The target is a MarR-family DNA-binding transcriptional regulator from Peptococcus.

Target sequence: MTEQDQLALRLFYAVREVNGLMQNRLSETLEAWDLTPQQFSVLTAAQAQEVIRNSDICDLLSLSKGTVSGILNRMVSRDLLAKNQAGGDRRAAGYRLTPAGEELIKTLQAEALSFTTPLSADRTRAELLAALRSLERLAQALS

Starting binder sequence: GEEEEERVIISIVLSLLSESFRTFRRNGFDAKKNKKKFARFLFTLLLIAYILIKEIVEEKGKSPEFFERVWRRFLRAFFRRVRRFLRR

The two are predicted to dock like this:
């Protein structure tokens, strides 16, 4: 095995390790707020439209109505969502963000902005661009 | 005006994320069989989109209100893309 082949193998493992570390940081952020990725998706759906229904979440996450009902009820019991019975049409009932739910999703999104700090620390703009170009070329080669 | 700028930003970010949906399917993942993995995938994409849109809007010197409009419009477009992806 050539020295270049050895470096390519080390590069492969390094990329996999960095990806794993980034996924761990994302998971730790959700765990710190006692959220699952499914609950995060529900919160963002409720940001996108004022009222969400069980069927909207079923479509979004490809989950059964019973499973989604459990998720939504748990989020209601945590005061992240509230049942929406506004208006005279009970068939338009659904769920909306509470102030606590809105604060939580905004906090998580703001924390996401800090995920890049370790990547940019102690690096010049030129070093970051070079790294980005190298990764883009690798992605192209593996496509 | 501002509505056109909003559309351009949203289009750029959706375009950047579009290959991720193809890669997810090409790797043999079925959203119905890999529900936790699919939820994680959506989570990752939404955080990346948030960061990108925030940076683009700030580079353009736009207001927080402009960002909120772009983000809400992006989310609606993104969820339309997810629904299309799942119908396949």
């Amino acid at each position: 095995m050539t020295e270049q082949d050895q470096l390519a193998l080390r590069l492969f493992y390094a990329v996999r390790e960095v990806n794993g570390l980034m996924q761990n940081r994302l998971s730790e952020t959700l765990e710190a707020w006692d959220l699952t990725p499914q609950q995060f998706s529900v919160l963002t759906a409720a940001q996108a439209q004022e009222v969400i229904r069980n069927s909207d979440i079923c479509d979004l996450l490809s989950l059964s109505k019973g499973t989604v009902s459990g998720i939504l009820n748990r989020m209601v019991s945590r005061d992240l969502l509230a049942k929406n019975q506004a208006g005279g049409d009970r068939r338009a009932a659904g769920y909306r963000l509470t102030p606590a739910g809105e604060e939580l999703i905004k906090t998580l999104q703001a924390e996401a902005l800090s995920f890049t700090t370790p990547l940019s620390a102690d690096r010049t703009r030129a070093e970051l661009l070079a790294a980005l170009r190298s990764l883009e070329r690798l992605a192209q080669a593996l496509s | 005006g501002e509505e056109e700028e909003e559309r351009v930003i949203i289009s750029i970010v959706l375009s950047l994320l579009s290959e991720s949906f193809r890669t997810f399917r090409r790797n043999g993942f079925d959203a119905k069989k890999n529900k936790k993995k699919f939820a994680r995938f959506l989570f990752t994409l939404l955080l990346i989109a948030y960061i990108l849109i925030k940076e683009i809007v700030e580079e353009k010197g736009k207001s927080p209100e402009f960002f909120e409009r772009v983000w809400r419009r992006f989310l609606r477009a993104f969820f339309r893309r997810v629904r299309r992806f799942l119908r396949r």

All structures and outcomes here are computed, not measured, and each gain or loss reflects how a structure prediction model rates the interface.

Problem: Starting from this binder, what does K54I+L75Y do?

Solution: It scores far below the starting baseline and is dropped. Originally, K54 in binder helix 2 rests against target L113, and L75 in helix 3 against target T44, Q47 and A48. The model cannot place the variant reliably, so its contacts offer no explanation. Tyrosine may be too bulky for the leucine's site, but neither change is tested alone.

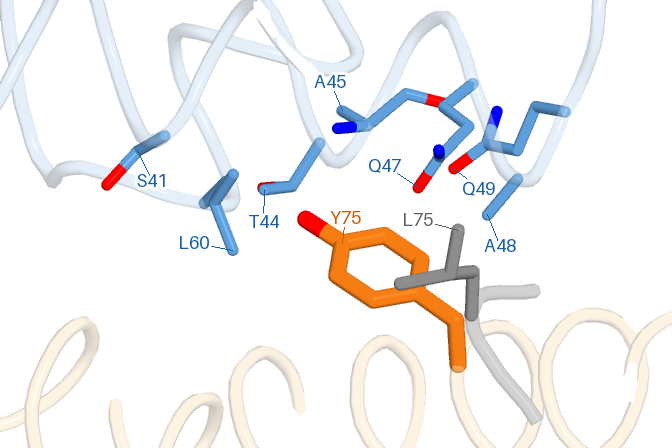
L75Y near target T44, Q47 and A48, with the old side chain gray, the new one orange and target residues blue. Each close-up shows one of several predicted models, with close polar atoms joined by dashes; the text goes by what most predictions agree on, which may be fewer bonds.

Problem: How does F79G+R83F in binder helix 3 fare?

Solution: The design underperforms badly in silico and is discarded. F79 covers target T44, A45, A48 and L60, while R83 only grazes target D59. No dependable complex emerges afterward. Glycine removes the entire ring and tends to loosen helices, making it the likelier cause.

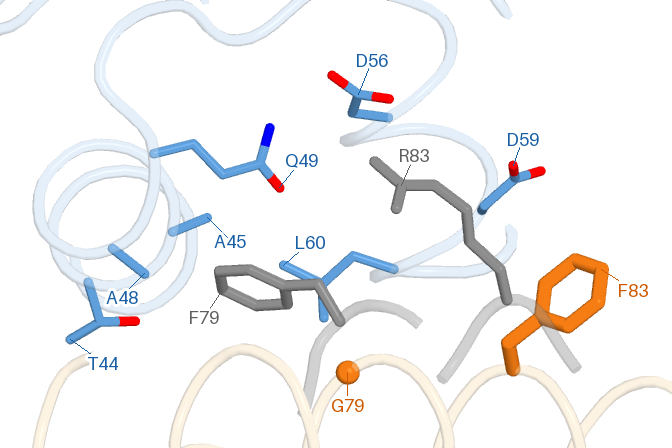
F79G+R83F beside target T44, A45, A48, D59 and L60.

Problem: What happens with A31P+L86K?

Solution: This pair scores above the baseline and replaces it. In binder helix 3, L86 simply leans on target S62, whereas K86 hydrogen-bonds to S62 and to the backbone of target D59 and L60. Lysine plausibly suits this spot because carbonyl oxygens at a helix end welcome a positive donor. In the binder loop, A31 has no lasting contact and P31 just brushes target S62, though it could also help by stiffening the loop.

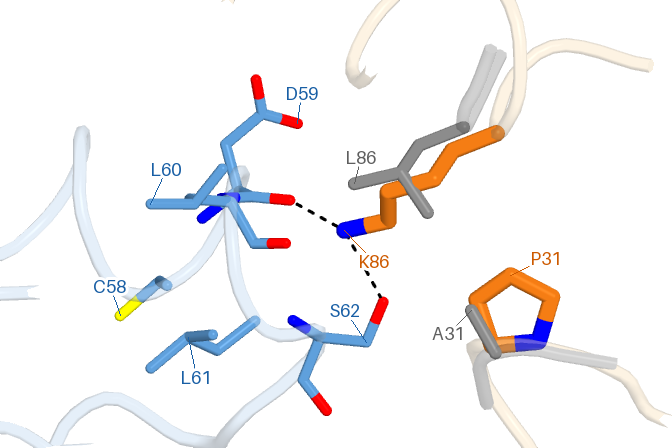
L86K and A31P near target D59, L60 and S62.

Problem: With those changes in place, what does I12E+K35P do?

Solution: It outperforms the baseline in silico and is carried forward. Position 12 in binder helix 1 makes no consistent target contact as either residue. In helix 2, K35 touches target S62 and L63 and hydrogen-bonds to the S62 backbone, while P35 keeps only the L63 contact. The contacts do not explain the gain, although proline is often comfortable at the start of a helix.

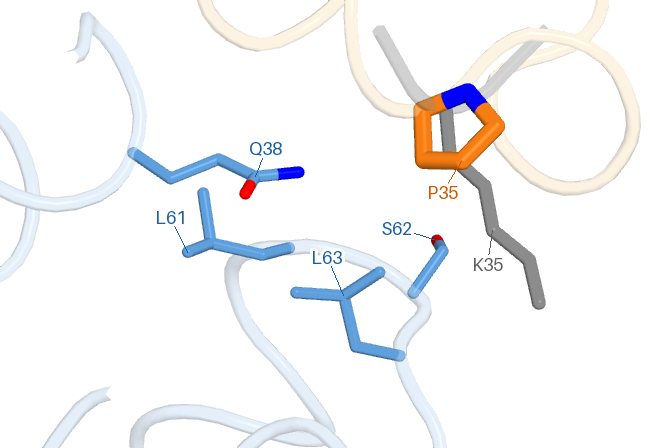
K35P beside target S62 and L63.

Problem: How does L47I+K54L in binder helix 2 compare?

Solution: It scores level with the baseline, which stays. I47 meets target L26, F40 and A112 just as leucine does, and L54 takes over the lysine's contact with target L113. Binder W71 loses touch with target Q109. Similar nonpolar contacts appear to give a similar result.

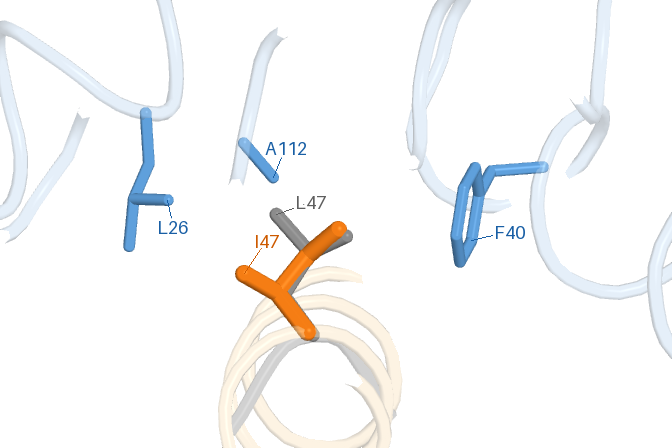
L47I among target L26, F40 and A112.

Problem: What is the effect of F43L+L47A, also in helix 2?

Solution: The score falls far below the baseline, and the pair is set aside. F43 sits among target L26, L30, P37 and F40, and L47 shares L26 and F40 while also reaching target A112. The variant's placement is too uncertain to read. Shrinking both side chains probably leaves this hydrophobic patch poorly filled.

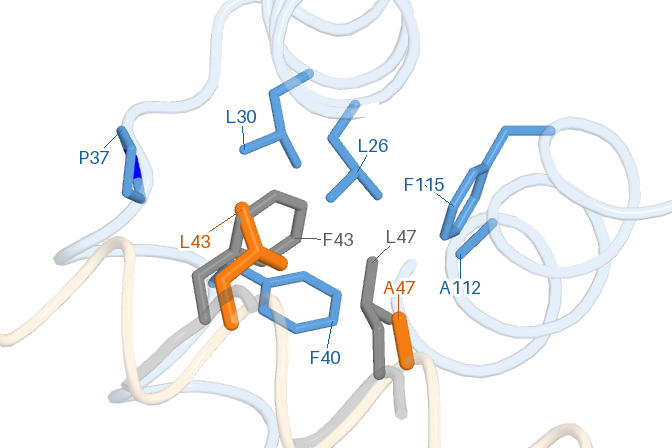
F43L+L47A facing target L26, L30, P37, F40 and A112.

Problem: Where does L46M+R72A land?

Solution: It lands far below the baseline and is not kept. In binder helix 2, M46 retains the leucine's contacts with target F40 and T44 and adds target S41. In helix 3, R72 donates a hydrogen bond to the backbone of target Q47, which alanine cannot do. That missing bond is the visible loss, though the more flexible methionine may share the blame.

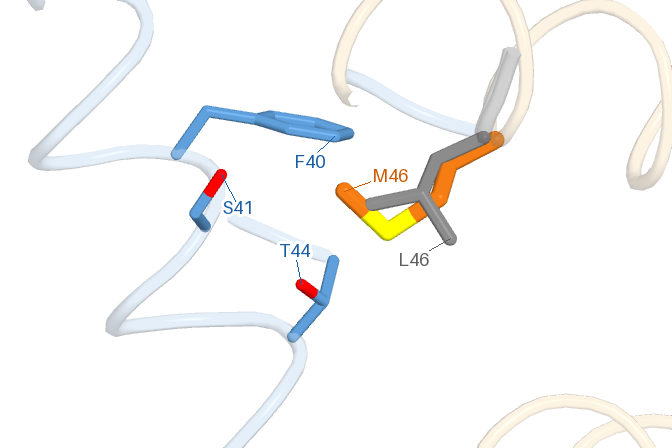
L46M beside target F40, S41 and T44.

Problem: What follows from T44P+F79M?

Solution: A large drop in score follows, so the baseline stands. Binder T44 rests on target L26, but P44 only skims target Q23 and L26, and a proline within helix 2 may distort it. Of the surface under F79, M79 holds just target A45. Binder W71 and R76 also lose their packing against target Q109 and A48, respectively, suggesting a wider disturbance.

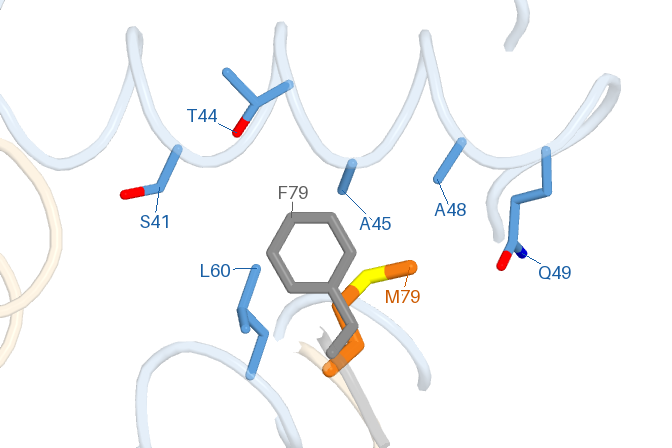
F79M near target T44, A45, A48 and L60.

Problem: How does L46I+K54Y in binder helix 2 perform?

Solution: It outperforms the baseline in silico and takes its place. I46 keeps target F40 and T44, and Y54 keeps target L113, while the unchanged binder L47 now reaches target L108 and Q109. The helix may sit more snugly, or the tyrosine ring may cover L113 better than lysine does. The two changes cannot be credited separately.

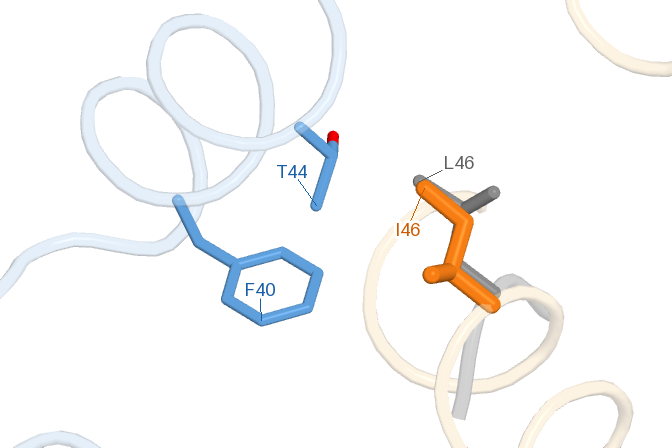
L46I against target F40 and T44.

Problem: What does A39L+L42H do in the same helix?

Solution: The design scores far below the baseline and is dropped. A39 nestles against target P37 and Q38, while L39 trades P37 for target L61. L42 lightly touches target S41, L60 and L61, and H42 settles on L60. Binder P35 loses target L63, and binder L47 loses target L108 and Q109, so the new residues may shift the helix.

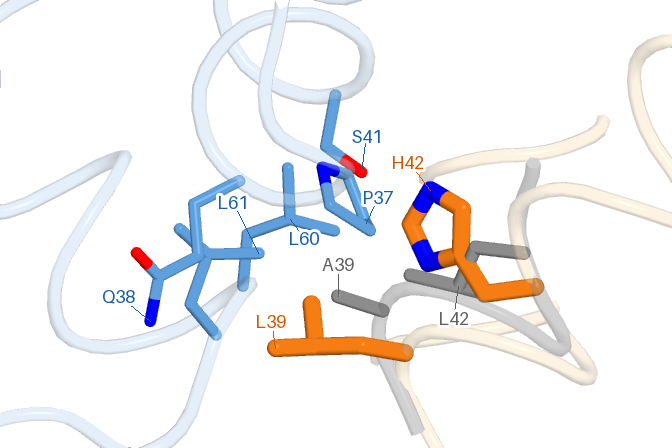
A39L+L42H near target P37, Q38, S41, L60 and L61.

Problem: And what about A39I+L47I?

Solution: The score is essentially unchanged, and the baseline remains. I39 keeps target P37 and Q38 and adds target L61 and L63. I47 keeps target F40 and A112 but exchanges L108 and Q109 for L26. Binder position 39 can apparently take a larger side chain, so bulk there is an incomplete explanation for the previous result.

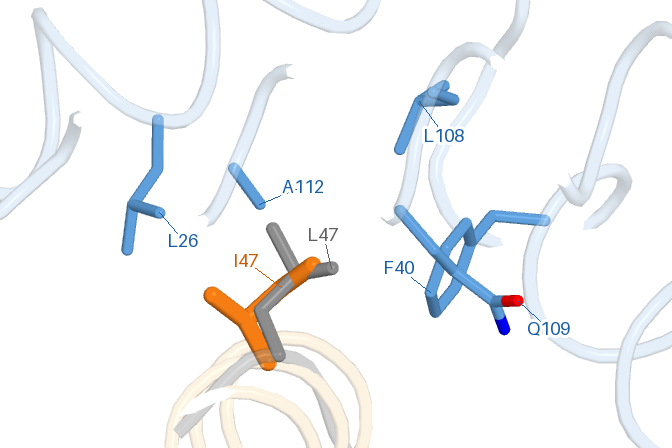
L47I among target L26, F40, L108, Q109 and A112.

Problem: How does L42I+F79I turn out?

Solution: It underperforms by a wide margin in silico and is discarded. I42 leans on target L60, but I79 only grazes target A45, A48 and L60, where phenylalanine lies firmly. Binder A39 loses target P37, and binder L47 loses target F40 and L108. New contacts from binder F38, F43 and K86 do not compensate. A short, branched side chain probably cannot replace the ring, although position 42 may also matter.

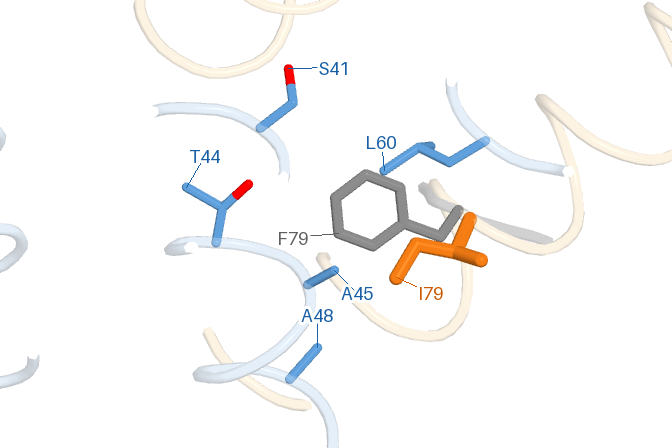
F79I near target T44, A45, A48 and L60.

Problem: What comes of K32R+L47F?

Solution: It ties with the baseline, near enough, and is not adopted. In the binder loop, lysine and arginine alike just brush target S62. F47 keeps target A112 but swaps F40, L108 and Q109 for target L26, T29 and F115. Binder I51 and W71 lose target L113 and Q109, respectively. The ring seems to rearrange the packing without improving it.

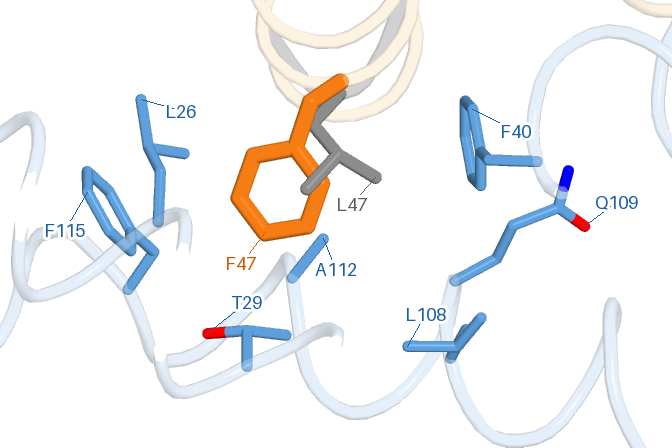
L47F near target L26, T29, F40, A112 and F115.

Problem: How does F43M+F79Y compare?

Solution: The two designs score about the same, so the baseline holds. M43 keeps target L26, L30 and F40 and adds P37, suggesting that a long nonpolar chain can stand in for this ring. Y79 preserves the phenylalanine's contacts and hydrogen-bonds to target T44. Binder W71 gains a hydrogen bond to target Q109, while binder L47 loses target L108. The added bonds bring no net predicted benefit.

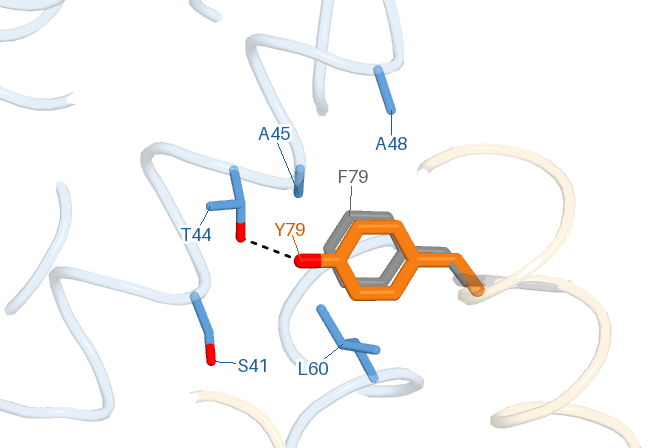
F79Y beside target T44, A45, A48 and L60.

Problem: What does R40Q+L47T+E55Q do in binder helix 2?

Solution: It scores above the baseline and becomes the new one. Q40 gives up the arginine's hydrogen bond to target S27 and only skims target Q23, S27 and P37. T47 lightly touches target L26, F40 and A112, in place of the leucine's firmer packing. Neither E55 nor Q55 has a lasting target contact. These thinner contacts do not account for the gain, and no single change can claim it.

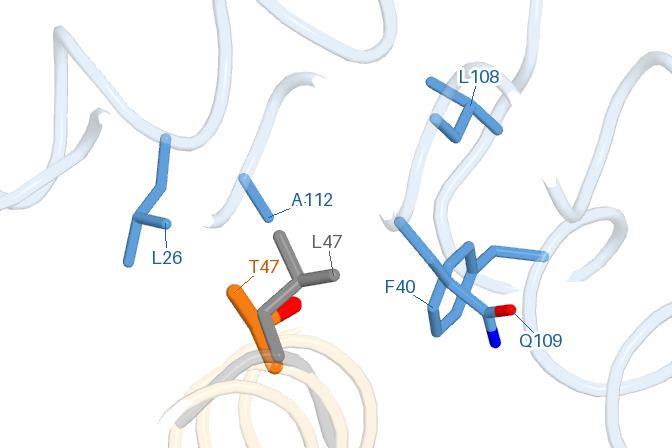
L47T near target L26, F40 and A112.

Problem: What is the result of R76I+F79W in binder helix 3?

Solution: It matches the baseline in silico and is not carried forward. I76 still rests on target A48 but loses the arginine's hydrogen bond to its backbone. W79 keeps target A45 and L60, exchanging T44 and A48 for S41 and L61. Binder R83 replaces binder V82 against target L60. Another aromatic ring again seems acceptable at position 79.

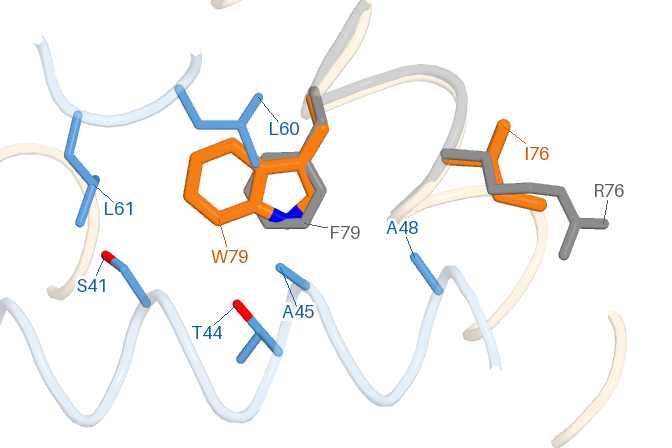
F79W and R76I near target S41, A45, A48, L60 and L61.

The best design therefore combines I12E+A31P+K35P+R40Q+L46I+L47T+K54Y+E55Q+L86K. It scores far above the starting binder, and its interface is predicted with confidence.

Final sequence: GEEEEERVIISEVLSLLSESFRTFRRNGFDPKKNPKKFAQFLFTLITIAYILIYQIVEEKGKSPEFFERVWRRFLRAFFRRVRRFKRR

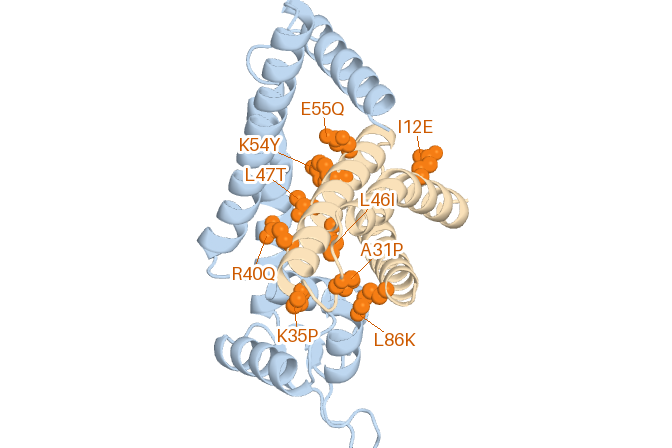
The final complex, with the target pale blue, the binder pale orange and the side chains that differ from the start as orange spheres.

The predictions favor a binder that lays nonpolar side chains from helices 2 and 3 across this target. In helix 2, position 43 suits phenylalanine or methionine against target L26, L30 and F40, and I46 covers target F40 and T44. Binder Y50, I51 and Y54 gather around target L113, with P35 and A39 meeting target L63 and P37 toward the other end. Position 47 is permissive, accepting leucine, isoleucine, phenylalanine or threonine.

In helix 3, the predictions favor an aromatic residue at 79 over target A45 and L60, with L75 nearby against target T44, Q47 and A48. Hydrogen-bond donors complete the modelled interface. Binder W71 and R72 bond to target Q47, R72 also forms a salt bridge with target E102, and K86 reaches target S62 and the backbone of D59 and L60.

The changes to avoid are each seen only in pairs, so these warnings are inferences. The predictions disfavor a nonaromatic residue at binder position 79, shrinking 43 and 47 together, and proline at 44. They also suggest caution in replacing binder L42, R72 or L75.